# Fitting a nanobody to a bacterial sensory transduction regulator family protein

The surface this nanobody covers is mostly β-strand, with adjoining loops and a small piece of helix. It belongs to a bacterial sensory transduction regulator family protein, and it mixes hydrophobic side chains with acidic and other polar ones.

Target sequence: MHFEQIRTHLTRAGFHLTVHDENVICIELSLEQGTRHQAIFLSELEDDDGRPFVRVSTAIAPTTGLDARRALAFNWESHVGYLAIGDLDGVPYLQLCENRPAETLDAAELQRLVMEIGGVGDRMERVLSADGDLL

Starting nanobody: QVQLVESGGGLVQAGGSLRLSCAASGISFLAYAMAWYRQDPGKQRALVARILPQDYTQYDDSVKGRFTISRDNAKNTVHLQMNSLKPEDTAVYYCNAKQYHSEVEYWGQGTQVTVSS

A model of the two together, with the target as the first chain:
Amino acid sequence: MHFEQIRTHLTRAGFHLTVHDENVICIELSLEQGTRHQAIFLSELEDDDGRPFVRVSTAIAPTTGLDARRALAFNWESHVGYLAIGDLDGVPYLQLCENRPAETLDAAELQRLVMEIGGVGDRMERVLSADGDLL
Amino acid sequence: QVQLVESGGGLVQAGGSLRLSCAASGISFLAYAMAWYRQDPGKQRALVARILPQDYTQYDDSVKGRFTISRDNAKNTVHLQMNSLKPEDTAVYYCNAKQYHSEVEYWGQGTQVTVSS
Repeated sequence: MHFEQIRTHLTRAGFHLTVHDENVICIELSLEQGTRHQAIFLSELEDDDGRPFVRVSTAIAPTTGLDARRALAFNWESHVGYLAIGDLDGVPYLQLCENRPAETLDAAELQRLVMEIGGVGDRMERVLSADGDLL
Repeated sequence: QVQLVESGGGLVQAGGSLRLSCAASGISFLAYAMAWYRQDPGKQRALVARILPQDYTQYDDSVKGRFTISRDNAKNTVHLQMNSLKPEDTAVYYCNAKQYHSEVEYWGQGTQVTVSS
């Protein structure tokens, strides 16, 4: 699925898209029957051979007090989603991410991935905001 | 069309308070860092306060403990509560929206804050 087809698919599926950049899609997910919201970002990437990839990501928390060993241990046990550090406006944030080759990504897998990253990300956000440094 | 409209500026005596508001249209706050900047004559705009995902906040050191940034995602408004105002806080204040993972950015027209001795 090419990145422009991804925009079309997500719009048709009823997702709310909020980004005006050609290389980034933002989706606003409504969770818990509209009482919670999570922003999910899809970014177009390329590997060293120029093959297109999609990164699905959501911001969890600033990295203050982050235990990197626990984050790496989470990654080892995870089925979908890896933790990484990425900047938001110059602030290093813990992000939950997942990558797929764009050419082989179908619509059903894309929707599943968006929902999984959104749901896991929201749960992690709640845990970290309650305890500060818990992973 | 994205628009940011500031209000709540004005003249106030030192030690007083003001509440700035920024009404946003054409954006969802979930995709944007919202901020207040100030501009002194002849200088570049400087960050005063920023609000990031999950309502994490940053403040310039000179305003910590006196200013509070907040947002209401349902009303698409951002506020700057300015307490214990000093003459040094006199400036034009701008609302700013910067899209995450992007260089796309929007500015309001600014609101004047004047703090007299």

Numbering is sequential along each chain, with no antibody scheme. At the start, the binder's CDR1 loop lies by target Cys26 and Glu28, CDR2 reaches target Asp89, Tyr93 and Glu125, and CDR3 covers target Asp21, Phe41 and Leu88.

Every structure and binding outcome here comes from computation rather than experiment. Each step mutates the template, the best design so far, and its mutations carry forward only if they improve on it.

## Step 1: L30N, Y100F and S102K

This variant is predicted to engage the target far less strongly than the template. Binder Leu30 originally rests against target Glu28 and His37, Tyr100 covers target Phe41 and Leu88, and Ser102 hydrogen-bonds to target Asp21. The variant cannot be placed reliably, so the cause remains open.

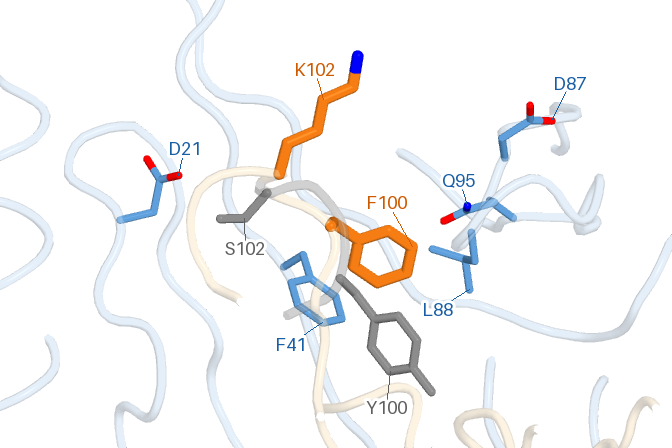
Y100F and S102K laid onto the template's pose, with old side chains gray, new ones orange, and target residues including Asp21, Phe41 and Leu88 blue. These views use one predicted model apiece and draw its polar contacts as dashes; the description keeps to bonds found in a majority of the models.

## Step 2: R50H and Q54S

The R50H, Q54S variant is expected to bind far less avidly than the template. In CDR2, Arg50 leans on target Asp89 and Gln54 hydrogen-bonds to target Glu125. Shortening both may put these acids out of reach, but no dependable model of the complex supports that guess.

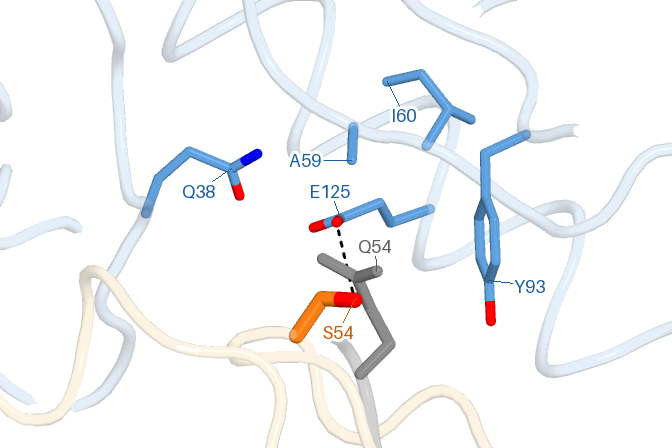
Q54S with target Ala59, Ile60 and Glu125.

## Step 3: L30S, P53F and Y56F

With these three mutations in the sequence, predicted affinity is much lower. Binder Ser30 hydrogen-bonds to target Glu28 but leaves His37, while Phe53 adds target Ala39 and Phe41, and Phe56 adds target Ala61. Meanwhile, hydrogen bonds to target Glu125 and Asp21 disappear. The extra packing may come at the expense of polar anchors.

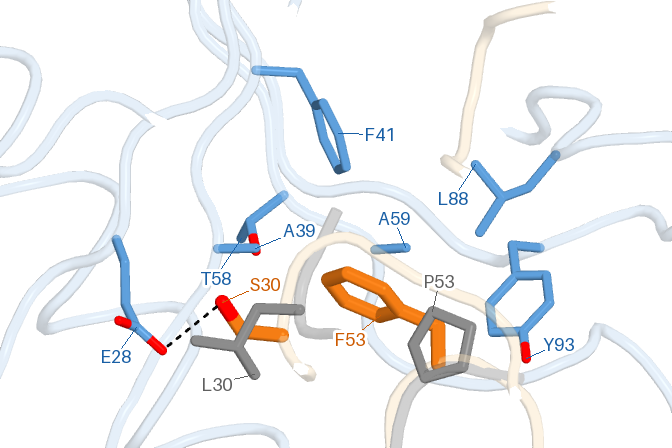
P53F and L30S with target Glu28, Phe41 and Tyr93.

## Step 4: H101F

For H101F, modelled binding stays about level with the template. Either ring at this CDR3 position sits against target Val24, Phe41 and Leu88, a hydrophobic group that accommodates phenylalanine. Elsewhere, a salt bridge to target Asp89 appears and a hydrogen bond to target Asp21 goes. The template keeps histidine.

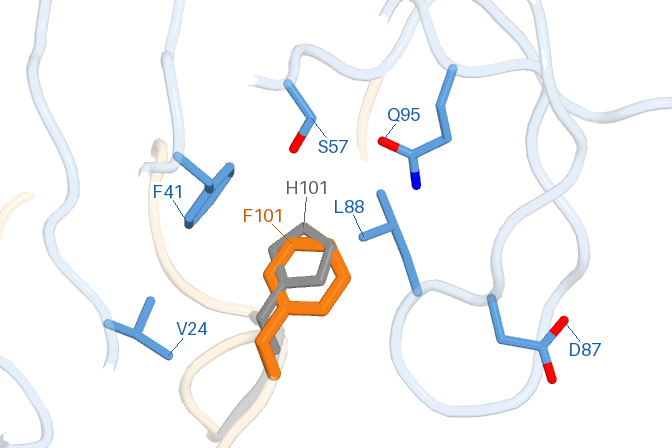
H101F with target Val24, Phe41 and Leu88.

## Step 5: P53L

P53L is predicted to make the nanobody a more potent binder. Leucine keeps proline's contacts with target Leu88 and Tyr93, including the backbone hydrogen bond to Tyr93, but leaves Ala59. Binder Arg50 now forms a salt bridge with target Asp89 and hydrogen-bonds to its backbone. Removing the rigid proline may let CDR2 settle more comfortably. P53L joins the template.

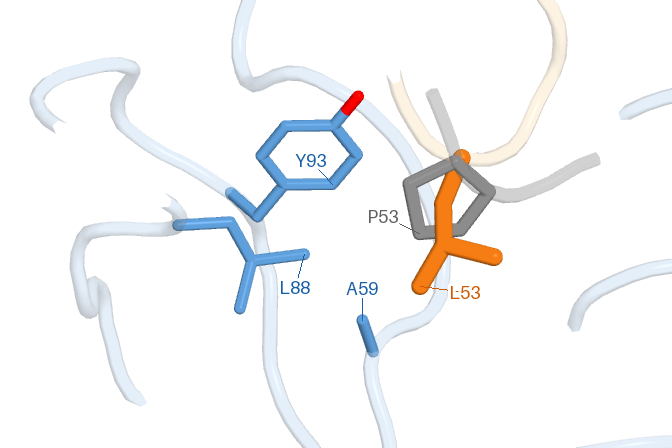
P53L with target Ala59, Leu88 and Tyr93.

## Step 6: S28N, Y32R and V104K

This variant is expected to engage the target about as strongly as the template. Binder position 28 gives up its hydrogen bond to target Glu28. Arg32 and Lys104 replace binder residues with little contact and only graze target Thr18 and Val19, respectively. Neither new charge finds an acidic partner.

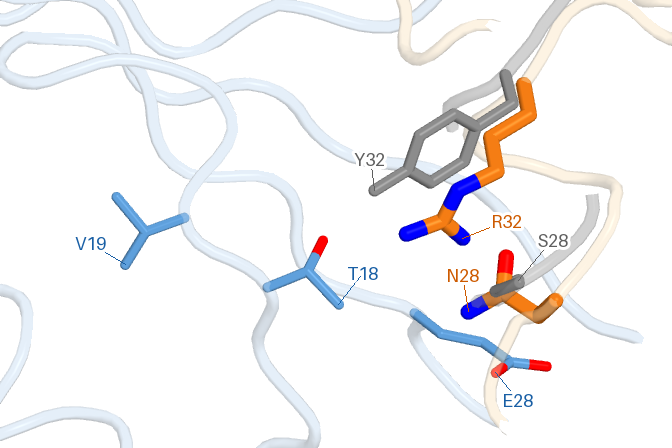
S28N and Y32R with target Thr18, Val19 and Glu28.

## Step 7: Q99S

The Q99S variant is predicted to bind about as well as the template. In CDR3, Gln99 only brushes target Val19 and Asp21, and serine is similarly loose beside target His20. There seems to be little here to lose.

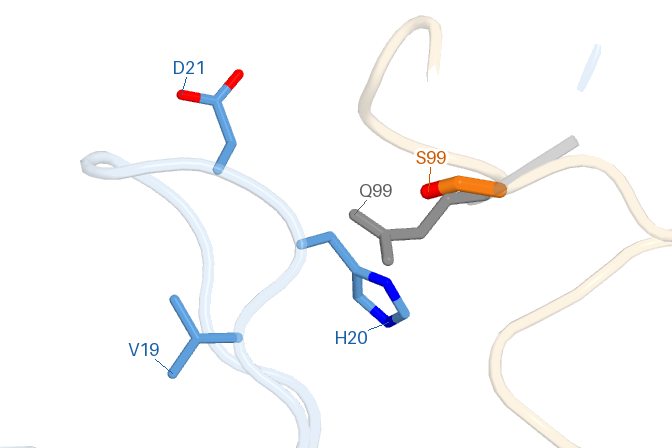
Q99S with target Val19, His20 and Asp21.

## Step 8: Y56I

Once Y56I is in place, computed affinity is essentially unchanged. This CDR2 position keeps its contact with target Pro62 and loses the one with Val91, suggesting that a hydrophobic side chain can serve without a ring. The template retains tyrosine.

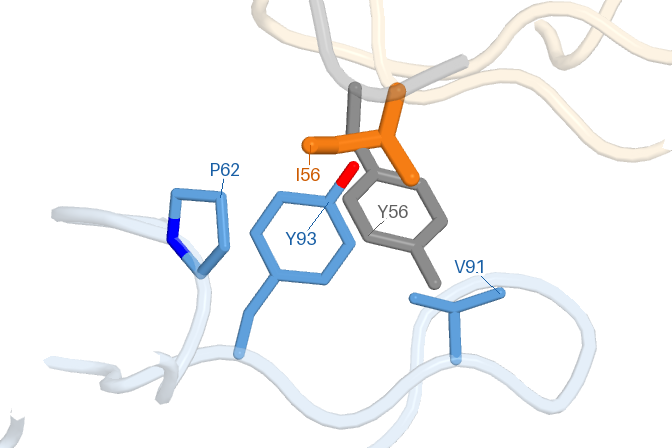
Y56I with target Pro62, Val91 and Tyr93.

## Step 9: Q54H and H101F

For this pair, predicted binding improves on the template. Binder His54 preserves glutamine's hydrogen bond to target Glu125 and adds bonds to the backbone of target Ala59 and Ile60, plausibly because its ring offers two nitrogens in a fixed geometry. Binder Phe101 keeps the same hydrophobic neighbours. H101F alone is neutral in step 4, which points toward Q54H, although that comparison uses an earlier template. Both mutations carry forward.

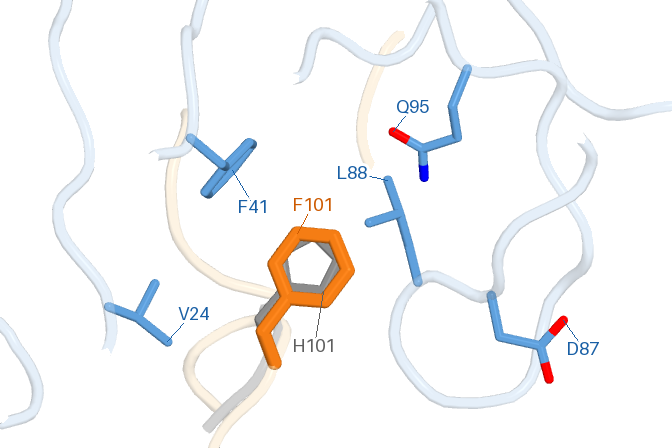
H101F with target Val24, Phe41 and Leu88.

## Step 10: L53F and Y100A

Together, L53F and Y100A are predicted to leave the binder far less potent. Binder Phe53 spreads onto target Phe41, Ala59 and Tyr93, while Ala100 keeps target Phe41 but no longer reaches Leu88. Losing the tyrosine ring may uncover hydrophobic surface, or the larger residue 53 may displace CDR2, where His54 loses its bond to target Ile60.

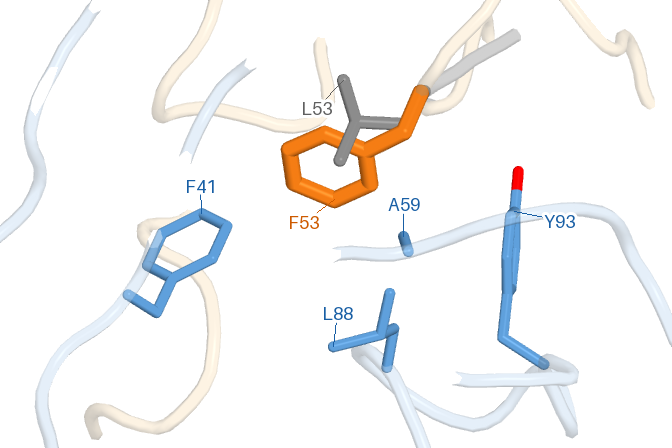
L53F with target Phe41, Ala59, Leu88 and Tyr93.

## Step 11: A31V and L53R

This variant is modelled as engaging the target less strongly than the template. Binder Arg53 trades contact with target Leu88 for a salt bridge to Glu125, perhaps a poor exchange for hydrophobic burial. Binder Val31 keeps target Cys26 and adds Glu28, but its CDR1 neighbours lose contacts.

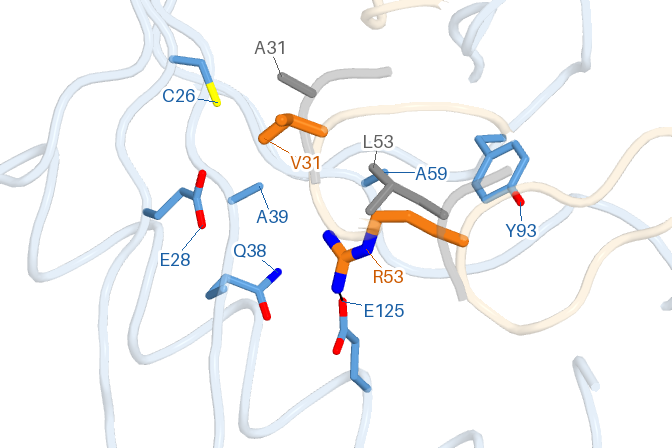
L53R and A31V with target Cys26, Glu28 and Glu125.

## Step 12: Q99S

The Q99S variant is expected to bind about as avidly as the current template. Serine turns a glancing contact into a hydrogen bond with target His20, but bonds to target Ile60 and Asp21 lapse elsewhere. Gains and losses may cancel, and the binder keeps Gln99.

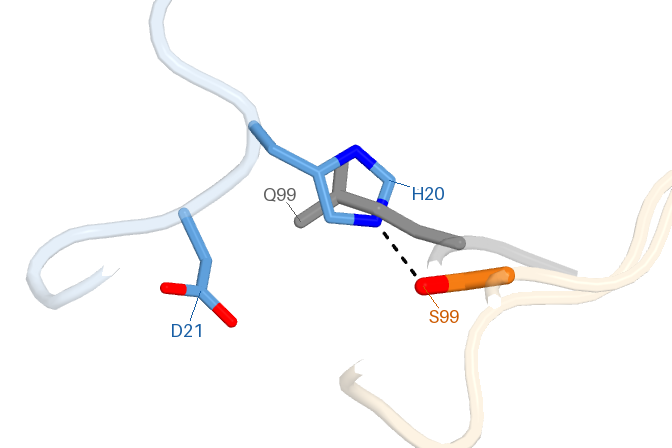
Q99S with target His20 and Asp21.

## Step 13: R50Y and L53Q

With R50Y and L53Q in the sequence, expected affinity is far lower. Tyrosine cannot reproduce the salt bridge from binder Arg50 to target Asp89, and glutamine is more polar than the leucine lying on target Leu88. Either could matter, but the variant's placement is too uncertain to say.

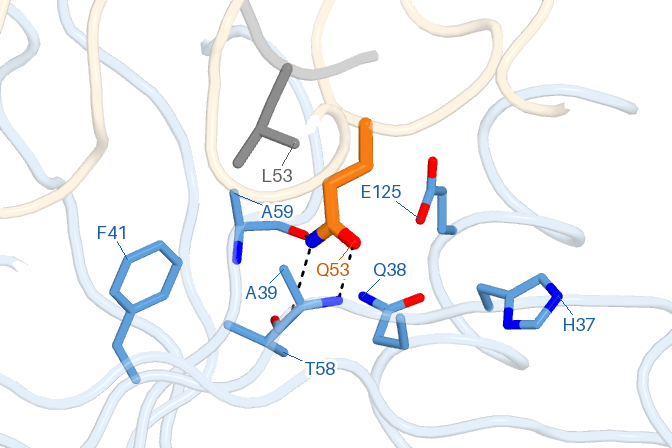
L53Q with target Phe41, Ala59 and Glu125.

## Step 14: A31V and Y32P

For this CDR1 pair, modelled binding deteriorates. Binder position 31 still touches target Cys26, and position 32 has no stable partner before or after. Neighbouring contacts with target Thr18 and Asp89 vanish, so valine's branching or proline's constrained backbone may reshape the loop.

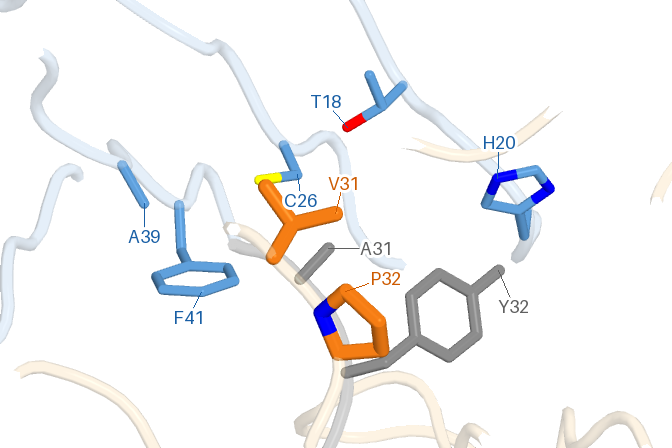
A31V and Y32P with target Thr18, His20 and Cys26.

## Step 15: Y32M, R50H and D55N

These mutations are predicted to render the binder more potent. Binder Met32 rests on target His20, where tyrosine had no lasting contact. His50 holds target Asp89 through a hydrogen bond and packing, while binder position 55 stays out of steady contact. Binder Gln99 gains hydrogen bonds to the backbone of target His20 and Asp21.

The salt bridges from binder Arg50 and Lys98 to target Asp89 are both gone, so they appear dispensable here. R50H also features in step 2, a reminder that a group's outcome need not describe each member. All three mutations enter the template, with none credited alone.

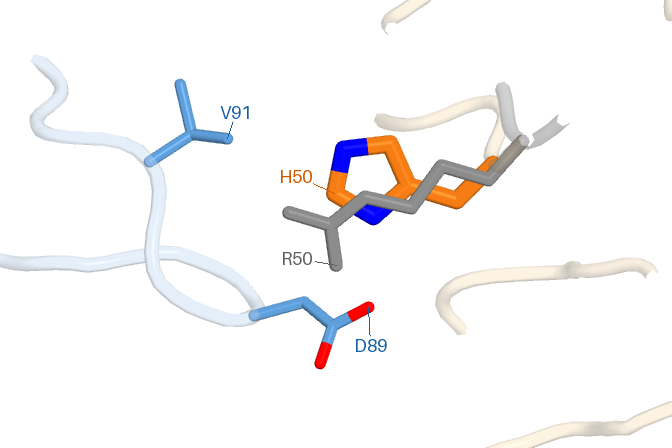
R50H with target Asp89 and Val91.

## Step 16: L53K and F101Y

This variant is computed to engage the target far less strongly than the template. Binder Lys53 pairs with target Glu125, abandoning target Phe41, Leu88 and the backbone hydrogen bond to Tyr93. Binder Tyr101 keeps its ring contacts and adds a hydrogen bond to target Gln95. As in step 11, a positive charge at 53 seems to draw that side chain off the hydrophobic surface.

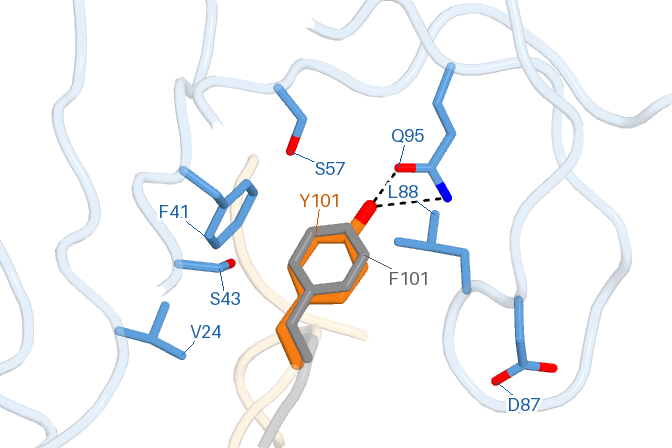
F101Y with target Phe41, Leu88 and Gln95.

## Step 17: Q99S and V104A

The Q99S, V104A variant is predicted to bind less avidly than the template. Binder Gln99 and Val104 both now engage target His20 and Asp21, whereas serine only skims His20 and alanine makes no lasting contact. Q99S is neutral in earlier templates, where glutamine is loosely engaged. It may cost more here, though V104A could also be responsible.

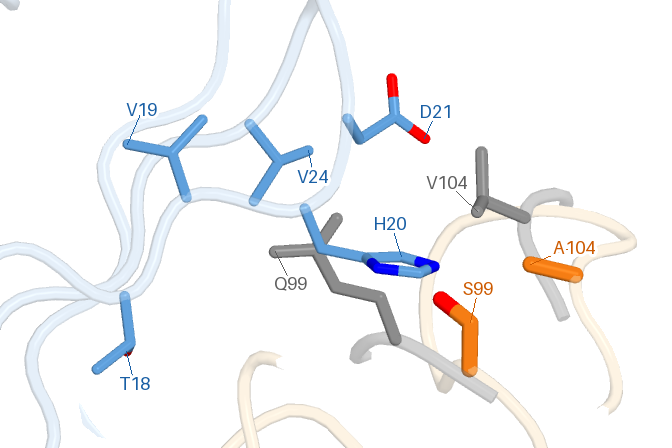
Q99S and V104A with target His20, Asp21 and Val24.

## Step 18: L52F

Once L52F is introduced, predicted affinity falls sharply. Binder Leu52 fits against target Leu88, Val91 and Tyr93, but phenylalanine keeps only the latter two, and CDR1 loses contacts with target Thr18, His20 and Asp89. The larger, flatter ring probably shifts how the binder sits. The template keeps leucine.

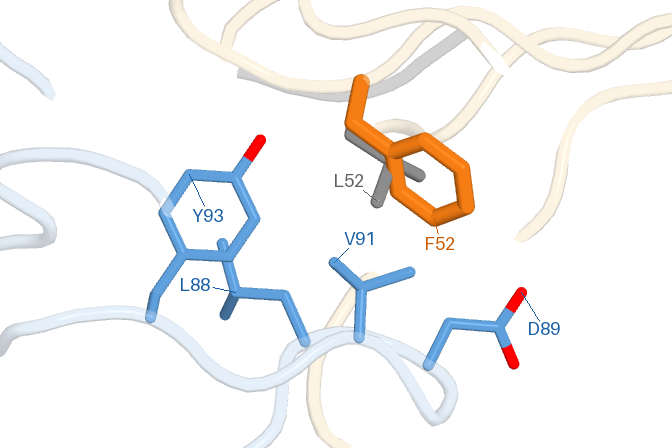
L52F with target Leu88, Val91 and Tyr93.

## The resulting design

The best design comes from step 15 and carries Y32M, R50H, P53L, Q54H, D55N and H101F. It is predicted to bind far better than the starting nanobody, with a confidently modelled interface.

Final sequence: QVQLVESGGGLVQAGGSLRLSCAASGISFLAMAMAWYRQDPGKQRALVAHILLHNYTQYDDSVKGRFTISRDNAKNTVHLQMNSLKPEDTAVYYCNAKQYFSEVEYWGQGTQVTVSS

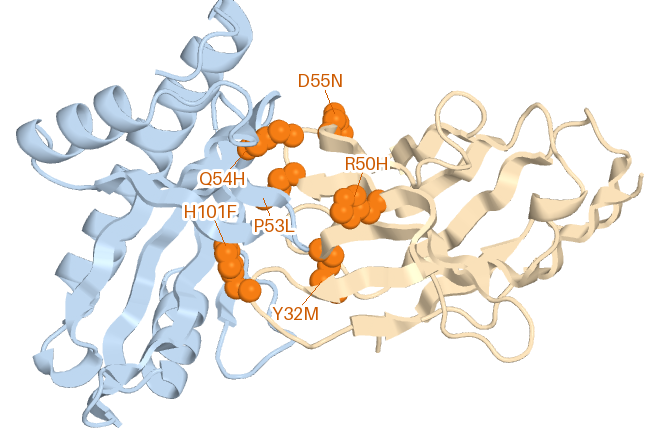
The whole final complex, with the target pale blue, the binder pale orange and side chains that differ from the start as orange spheres.

## What this target wants

The predictions favor well-fitted hydrophobic cover over target Phe41, Leu88, Val91 and Tyr93, supplied by leucines at binder positions 52 and 53 and aromatic rings at 100 and 101. Binder position 56, beside target Pro62, accepts tyrosine or isoleucine.

Around that core, they favor hydrogen bonds: binder His50 to target Asp89, His54 to target Glu125 and the Ala59 backbone, Ser102 to target Asp21, and Gln99 to the backbone of target His20 and Asp21. Binder Met32 and Val104 add nonpolar packing against that same target loop.

The clearest thing the predictions disfavor is phenylalanine at binder position 52. Variants with an aromatic, polar or positively charged residue at 53, valine at 31 or alanine at 100 also fare poorly, though always alongside other mutations. Even on this acidic surface, the predictions argue against gaining a salt bridge at the cost of hydrophobic fit.